User: The target is the aromatic-ring-hydroxylating dioxygenase subunit beta from Alphaproteobacteria.

Target sequence: MLSENYLDRLRLEEFFAEYVACLDEVRLEDWPEFFTEDGTYGLWARENSEAGLPAPMFLCRNKRQMKDRVTSYREANIYPDHWNRHLVSATRVTRSDRNEISAQSNYLVVQTRLDGETFIYQAGRCADRFARDEGRLLLRERRIIYDTLAVRTLFVLPV

Starting minibinder sequence: SVLEKMDRVMKKYKDEIEGYDDPSGKLLKQMISDFRKLVKEAMKNEGSEDAEEVLEKLKQMNQVLVELYLEYKFAREDAEDEEEERRRHGHH

Expert: All structures and binding effects discussed here are computed predictions, not measurements.

User: What does N62Y, in the binder's third helix, do?

Expert: Predicted binding is stronger, and this variant becomes the reference. The asparagine rests only against target I78. Tyrosine keeps that contact, reaches target A76 and F155, and hydrogen bonds to the A76 backbone, while neighboring binder Q63 gains a hydrogen bond to target Y79. A ring with a polar tip probably suits this nonpolar patch with accessible backbone.

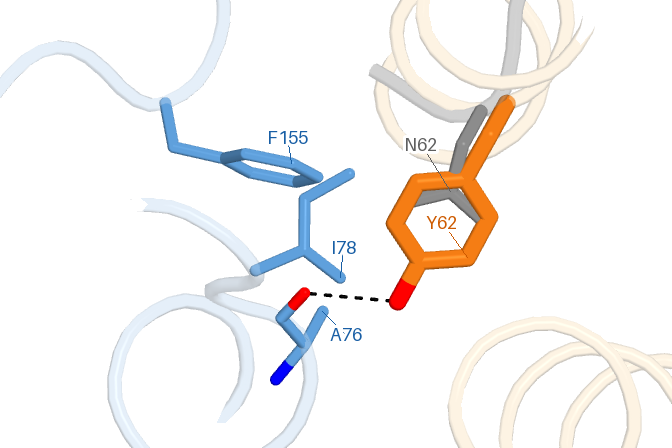
Close-up of N62Y, with the old side chain gray, the new one orange, and target A76, I78 and F155 blue. Here and below, any dashes link polar atoms that lie close in one sampled model; the text goes by what most predictions agree on, which may be fewer bonds.

User: And Q63N, next door?

Expert: Predicted binding is about the same, so the reference keeps Q63. The shorter amide still hydrogen bonds to target Y79, but lies against target F155 instead of Y79 and L154, apparently an even trade.

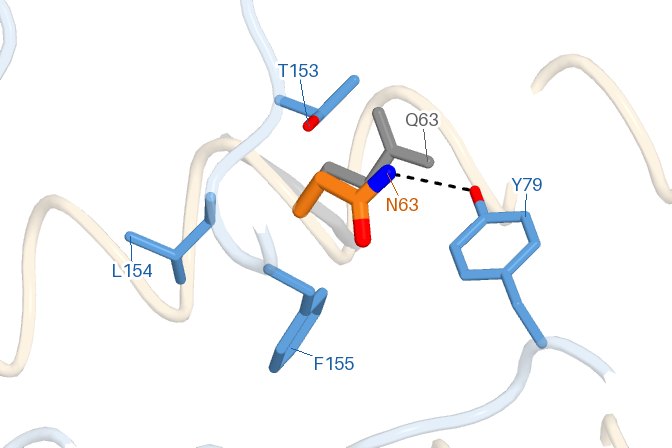
Q63N beside target Y79, T153, L154 and F155.

User: What about F74A, farther along that helix?

Expert: It gives stronger predicted binding and joins N62Y in the reference. Phenylalanine touches target Q65 and D68, whereas alanine touches only Q65, and binder L70 and K73 now settle against D68. Removing a bulky ring from this polar surface may let its neighbors sit closer.

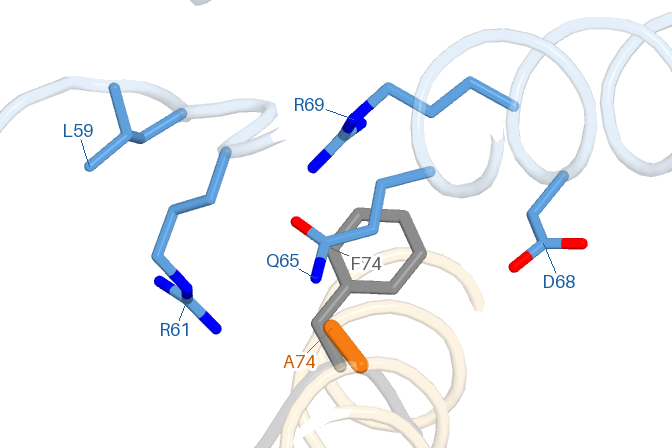
F74A with target L59, R61, Q65, D68 and R69.

User: How does K5F, in the first helix, fare?

Expert: Predicted binding is essentially unchanged, and K5 stays. Both side chains contact target A76. Phenylalanine gives up the lysine's hydrogen bond to the backbone of target N77 and meets target I78 instead, so loss and gain may cancel.

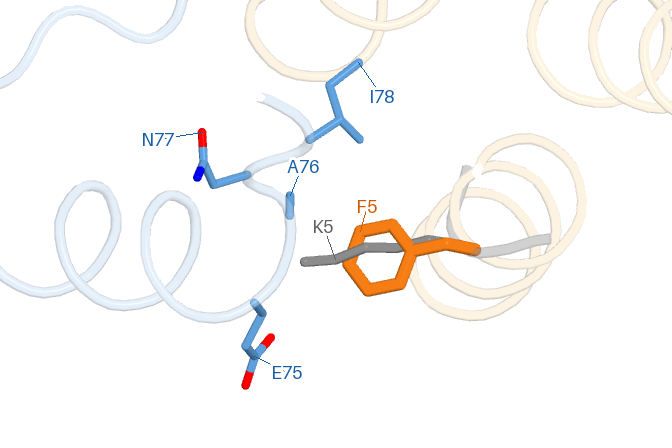
K5F near target E75, A76, N77 and I78.

User: What happens with K73R in the third helix?

Expert: Predicted binding is weaker. Arginine lies against target D68 and forms a salt bridge with it, just as lysine does, so the local contacts do not explain the result. Binder E80 does lose a salt bridge that it makes with target R64 in the reference, which may contribute.

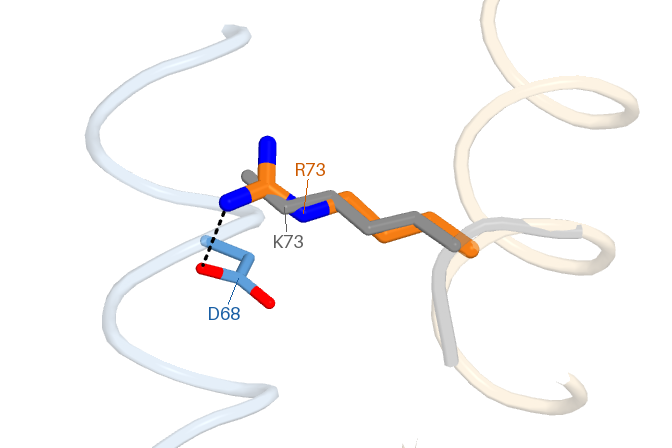
K73R and target D68.

User: And L70K, a turn earlier?

Expert: This variant has much weaker predicted binding. Leucine nestles against target D68, R69 and S72. Lysine still reaches the latter two, but brings a positive charge close to R69. Repulsion probably unsettles the region, since the salt bridges from binder K73 to target D68 and from binder E80 to target R64 both disappear.

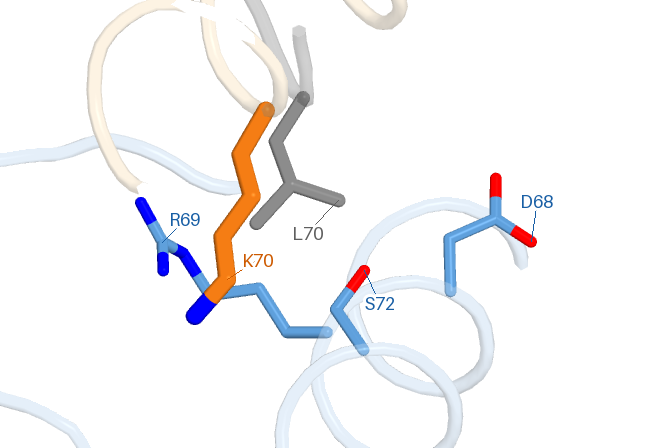
L70K among target D68, R69 and S72.

User: What does E67R do on the same helix?

Expert: It weakens predicted binding. Glutamate forms a salt bridge with target R69, while arginine only grazes target P56, M57 and L154. Reversing the charge seems to remove a useful pairing and offer little in return.

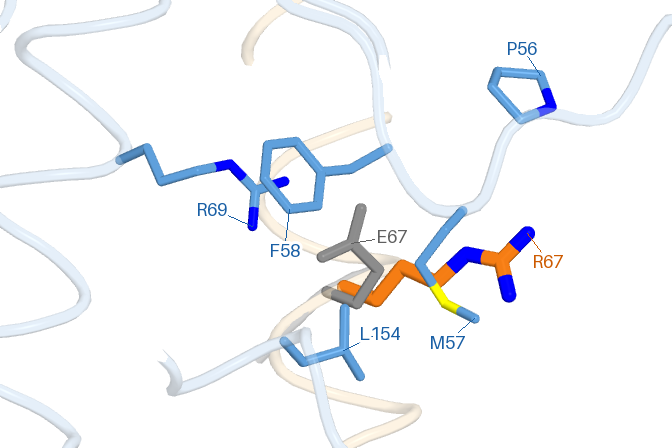
E67R with target P56, M57, F58, R69 and L154.

User: How about E67V?

Expert: Again, predicted binding is weaker than for the reference. Valine makes a nonpolar contact with target L154 but cannot pair with target R69. Binder Y62 and Q63 also lose touch with target F155 and L154, respectively. Together, the two substitutions suggest that the negative charge matters here.

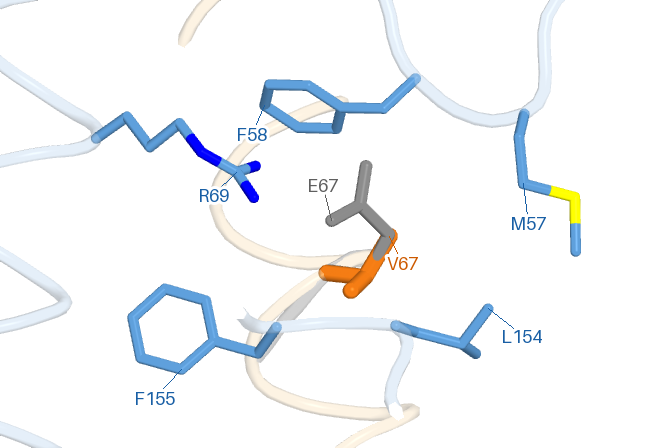
E67V with target M57, F58, R69, L154 and F155.

User: What comes of K73F?

Expert: The result is weaker predicted binding. The lysine's salt bridge to target D68 is gone, and phenylalanine finds no lasting contact with the target. An uncharged ring is probably a poor partner for that carboxylate.

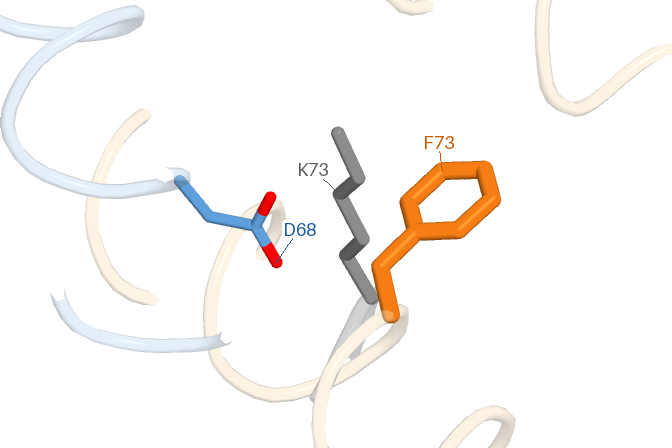
K73F shown with target D68.

User: And L70R?

Expert: Predicted binding is far weaker. Arginine adds a hydrogen bond to target S72, but gives up the leucine's snug fit against target D68 and R69 and places its charge near R69. Binder K73 also loses its salt bridge to D68. As with L70K, the likely problem is positive charge beside a target arginine.

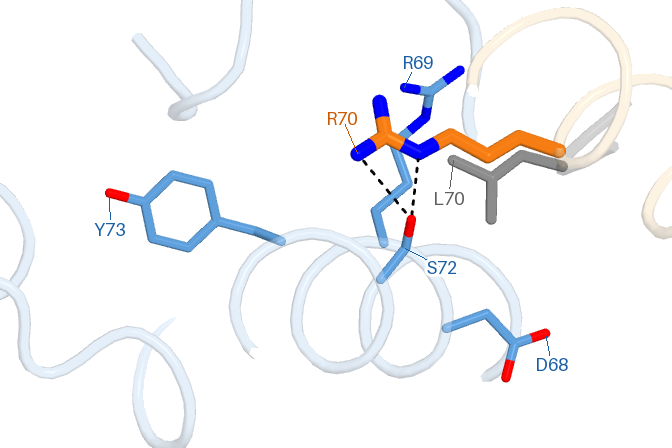
L70R among target D68, R69, S72 and Y73.

User: What is the effect of Y62R?

Expert: It makes predicted binding much weaker. Arginine preserves the hydrogen bond to the target A76 backbone and the contact with target I78, but loses the ring's packing against target A76 and F155. Binder M6 also comes away from I78. The hydrogen bond alone therefore seems insufficient to explain the tyrosine's advantage.

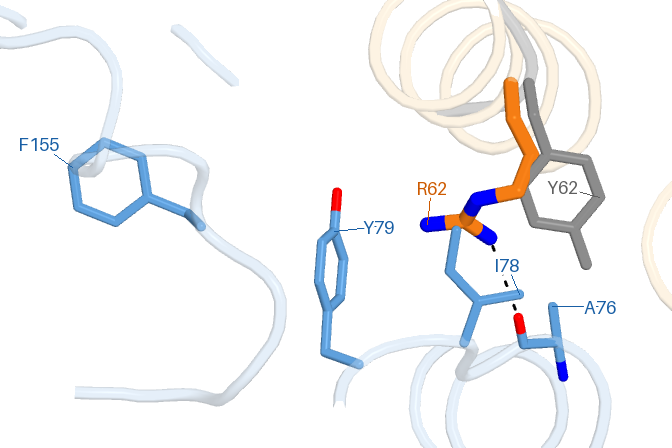
Y62R beside target A76, I78, Y79 and F155.

User: How does S24D, in the second helix, compare?

Expert: There is no appreciable change in predicted binding, so S24 remains. Neither serine nor aspartate makes a consistent contact with the target, which fits a position outside the interface.

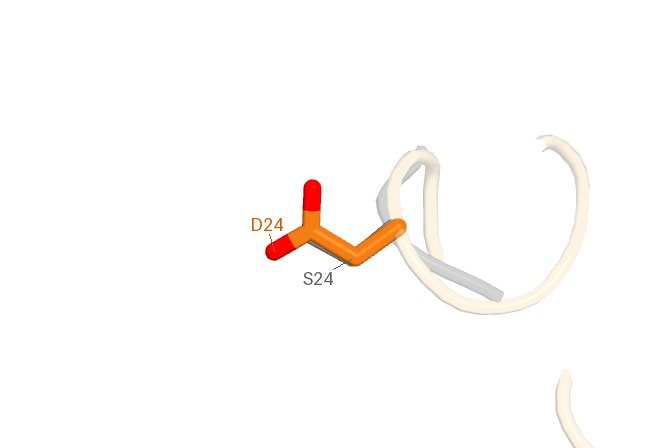
S24D, with no target residue near enough to be drawn.

User: What about A74V, back in the third helix?

Expert: Much weaker predicted binding follows. Valine touches target Q65 as alanine does, but binder K73 sits less closely against target D68, binder K5 against target A76, and the bridge from binder E80 to target R64 breaks. The branched side chain may shift how the binder sits, and valine also favors helices less than alanine does.

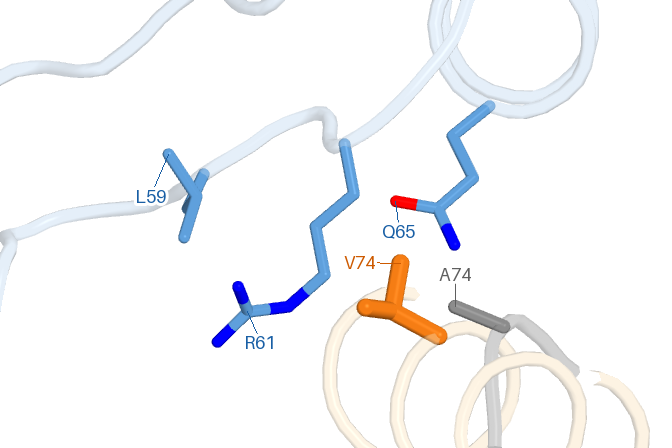
A74V near target L59, R61 and Q65.

User: And Y13F, in the first helix?

Expert: Predicted binding becomes weaker. The tyrosine hydroxyl hydrogen bonds to target S72, and without it the ring merely brushes target S72, E75 and A76. Because the two side chains differ only by that hydroxyl, the bond probably helps anchor this helix.

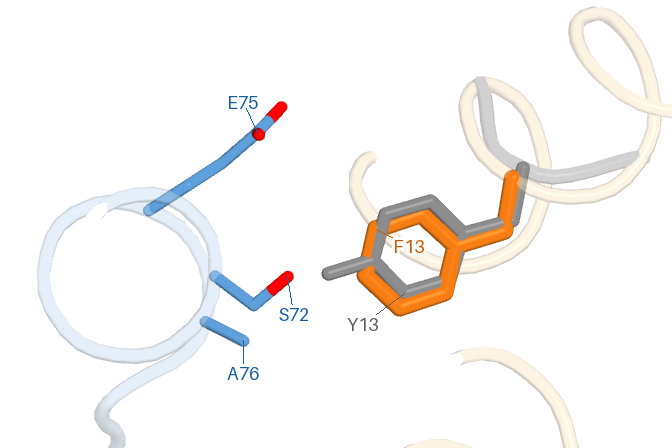
Y13F with target S72, E75 and A76.

User: How does A74L fare?

Expert: Compared with the reference, predicted binding is far weaker. Leucine reaches target D68 as well as Q65, like the original phenylalanine. Meanwhile, binder K73 loses its close fit against D68, and binder Y13 its hydrogen bond to target S72. Alanine outperforms all three larger side chains, suggesting that room is limited here.

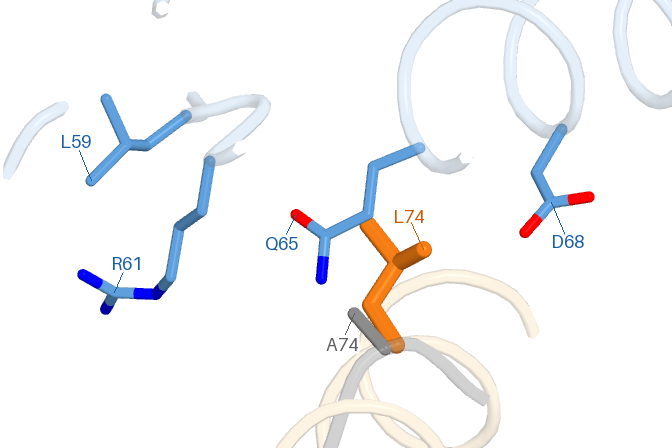
A74L near target L59, R61, Q65 and D68.

User: What does Y72H, in the binder's third helix, do?

Expert: Predicted binding is stronger, and the substitution enters the reference. Neither tyrosine nor histidine stays in contact with the target, though binder Q63 now also reaches target T153. The effect may be indirect, and the contacts do not establish its cause.

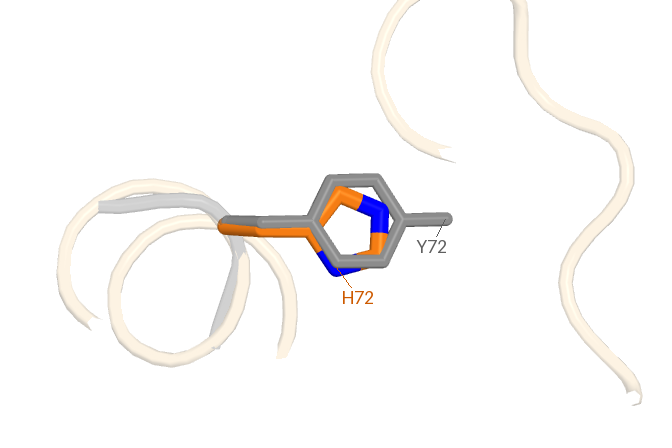
Y72H, with no target residue close enough to appear.

User: Which design is best overall, and what does this target want from a binder?

Expert: The best design carries N62Y, F74A and Y72H, and its predicted binding is much stronger than that of the start, with a confidently modelled interface.

Final sequence: SVLEKMDRVMKKYKDEIEGYDDPSGKLLKQMISDFRKLVKEAMKNEGSEDAEEVLEKLKQMYQVLVELYLEHKAAREDAEDEEEERRRHGHH

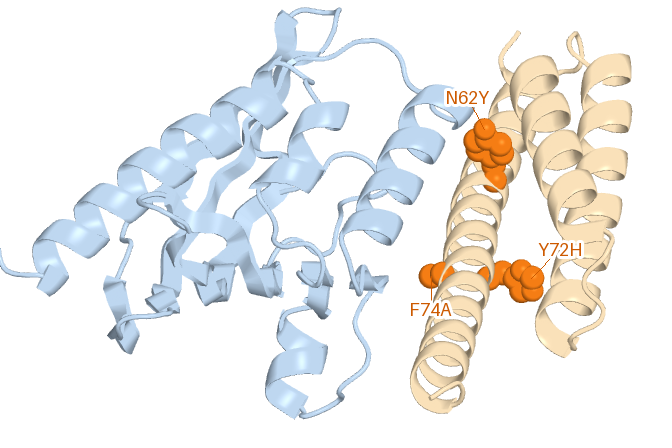
The whole final complex, with the target pale blue, the binder pale orange, and side chains that differ from the start as orange spheres.

The predictions favor an interface carried by the binder's third helix and supported by its first. At one end, binder V2, K5, M6, V9, K59 and Y62 gather around target A76 and I78. Position 62 does best with tyrosine, which offers both a ring and a hydrogen bond. Either amide at binder position 63 can bond to target Y79, and binder Y13 benefits from its hydroxyl facing target S72.

Along the target's charged helix, the predictions favor glutamate at binder position 67 opposite target R69, lysine at 73 opposite target D68, uncharged leucine at 70 between them, and small alanine at 74. Binder E77, D78 and E80 pair with target R61 or R64, and binder K12 with target E75, though no variant tests those positions. Histidine is preferred to tyrosine at binder position 72 for unclear reasons.

On the binder, the predictions argue against positive charge at 62, 67 or 70, valine at 67, phenylalanine at 13 or 73, and larger side chains at 74. Even arginine at 73, which keeps the salt bridge, is predicted to bind less well than lysine.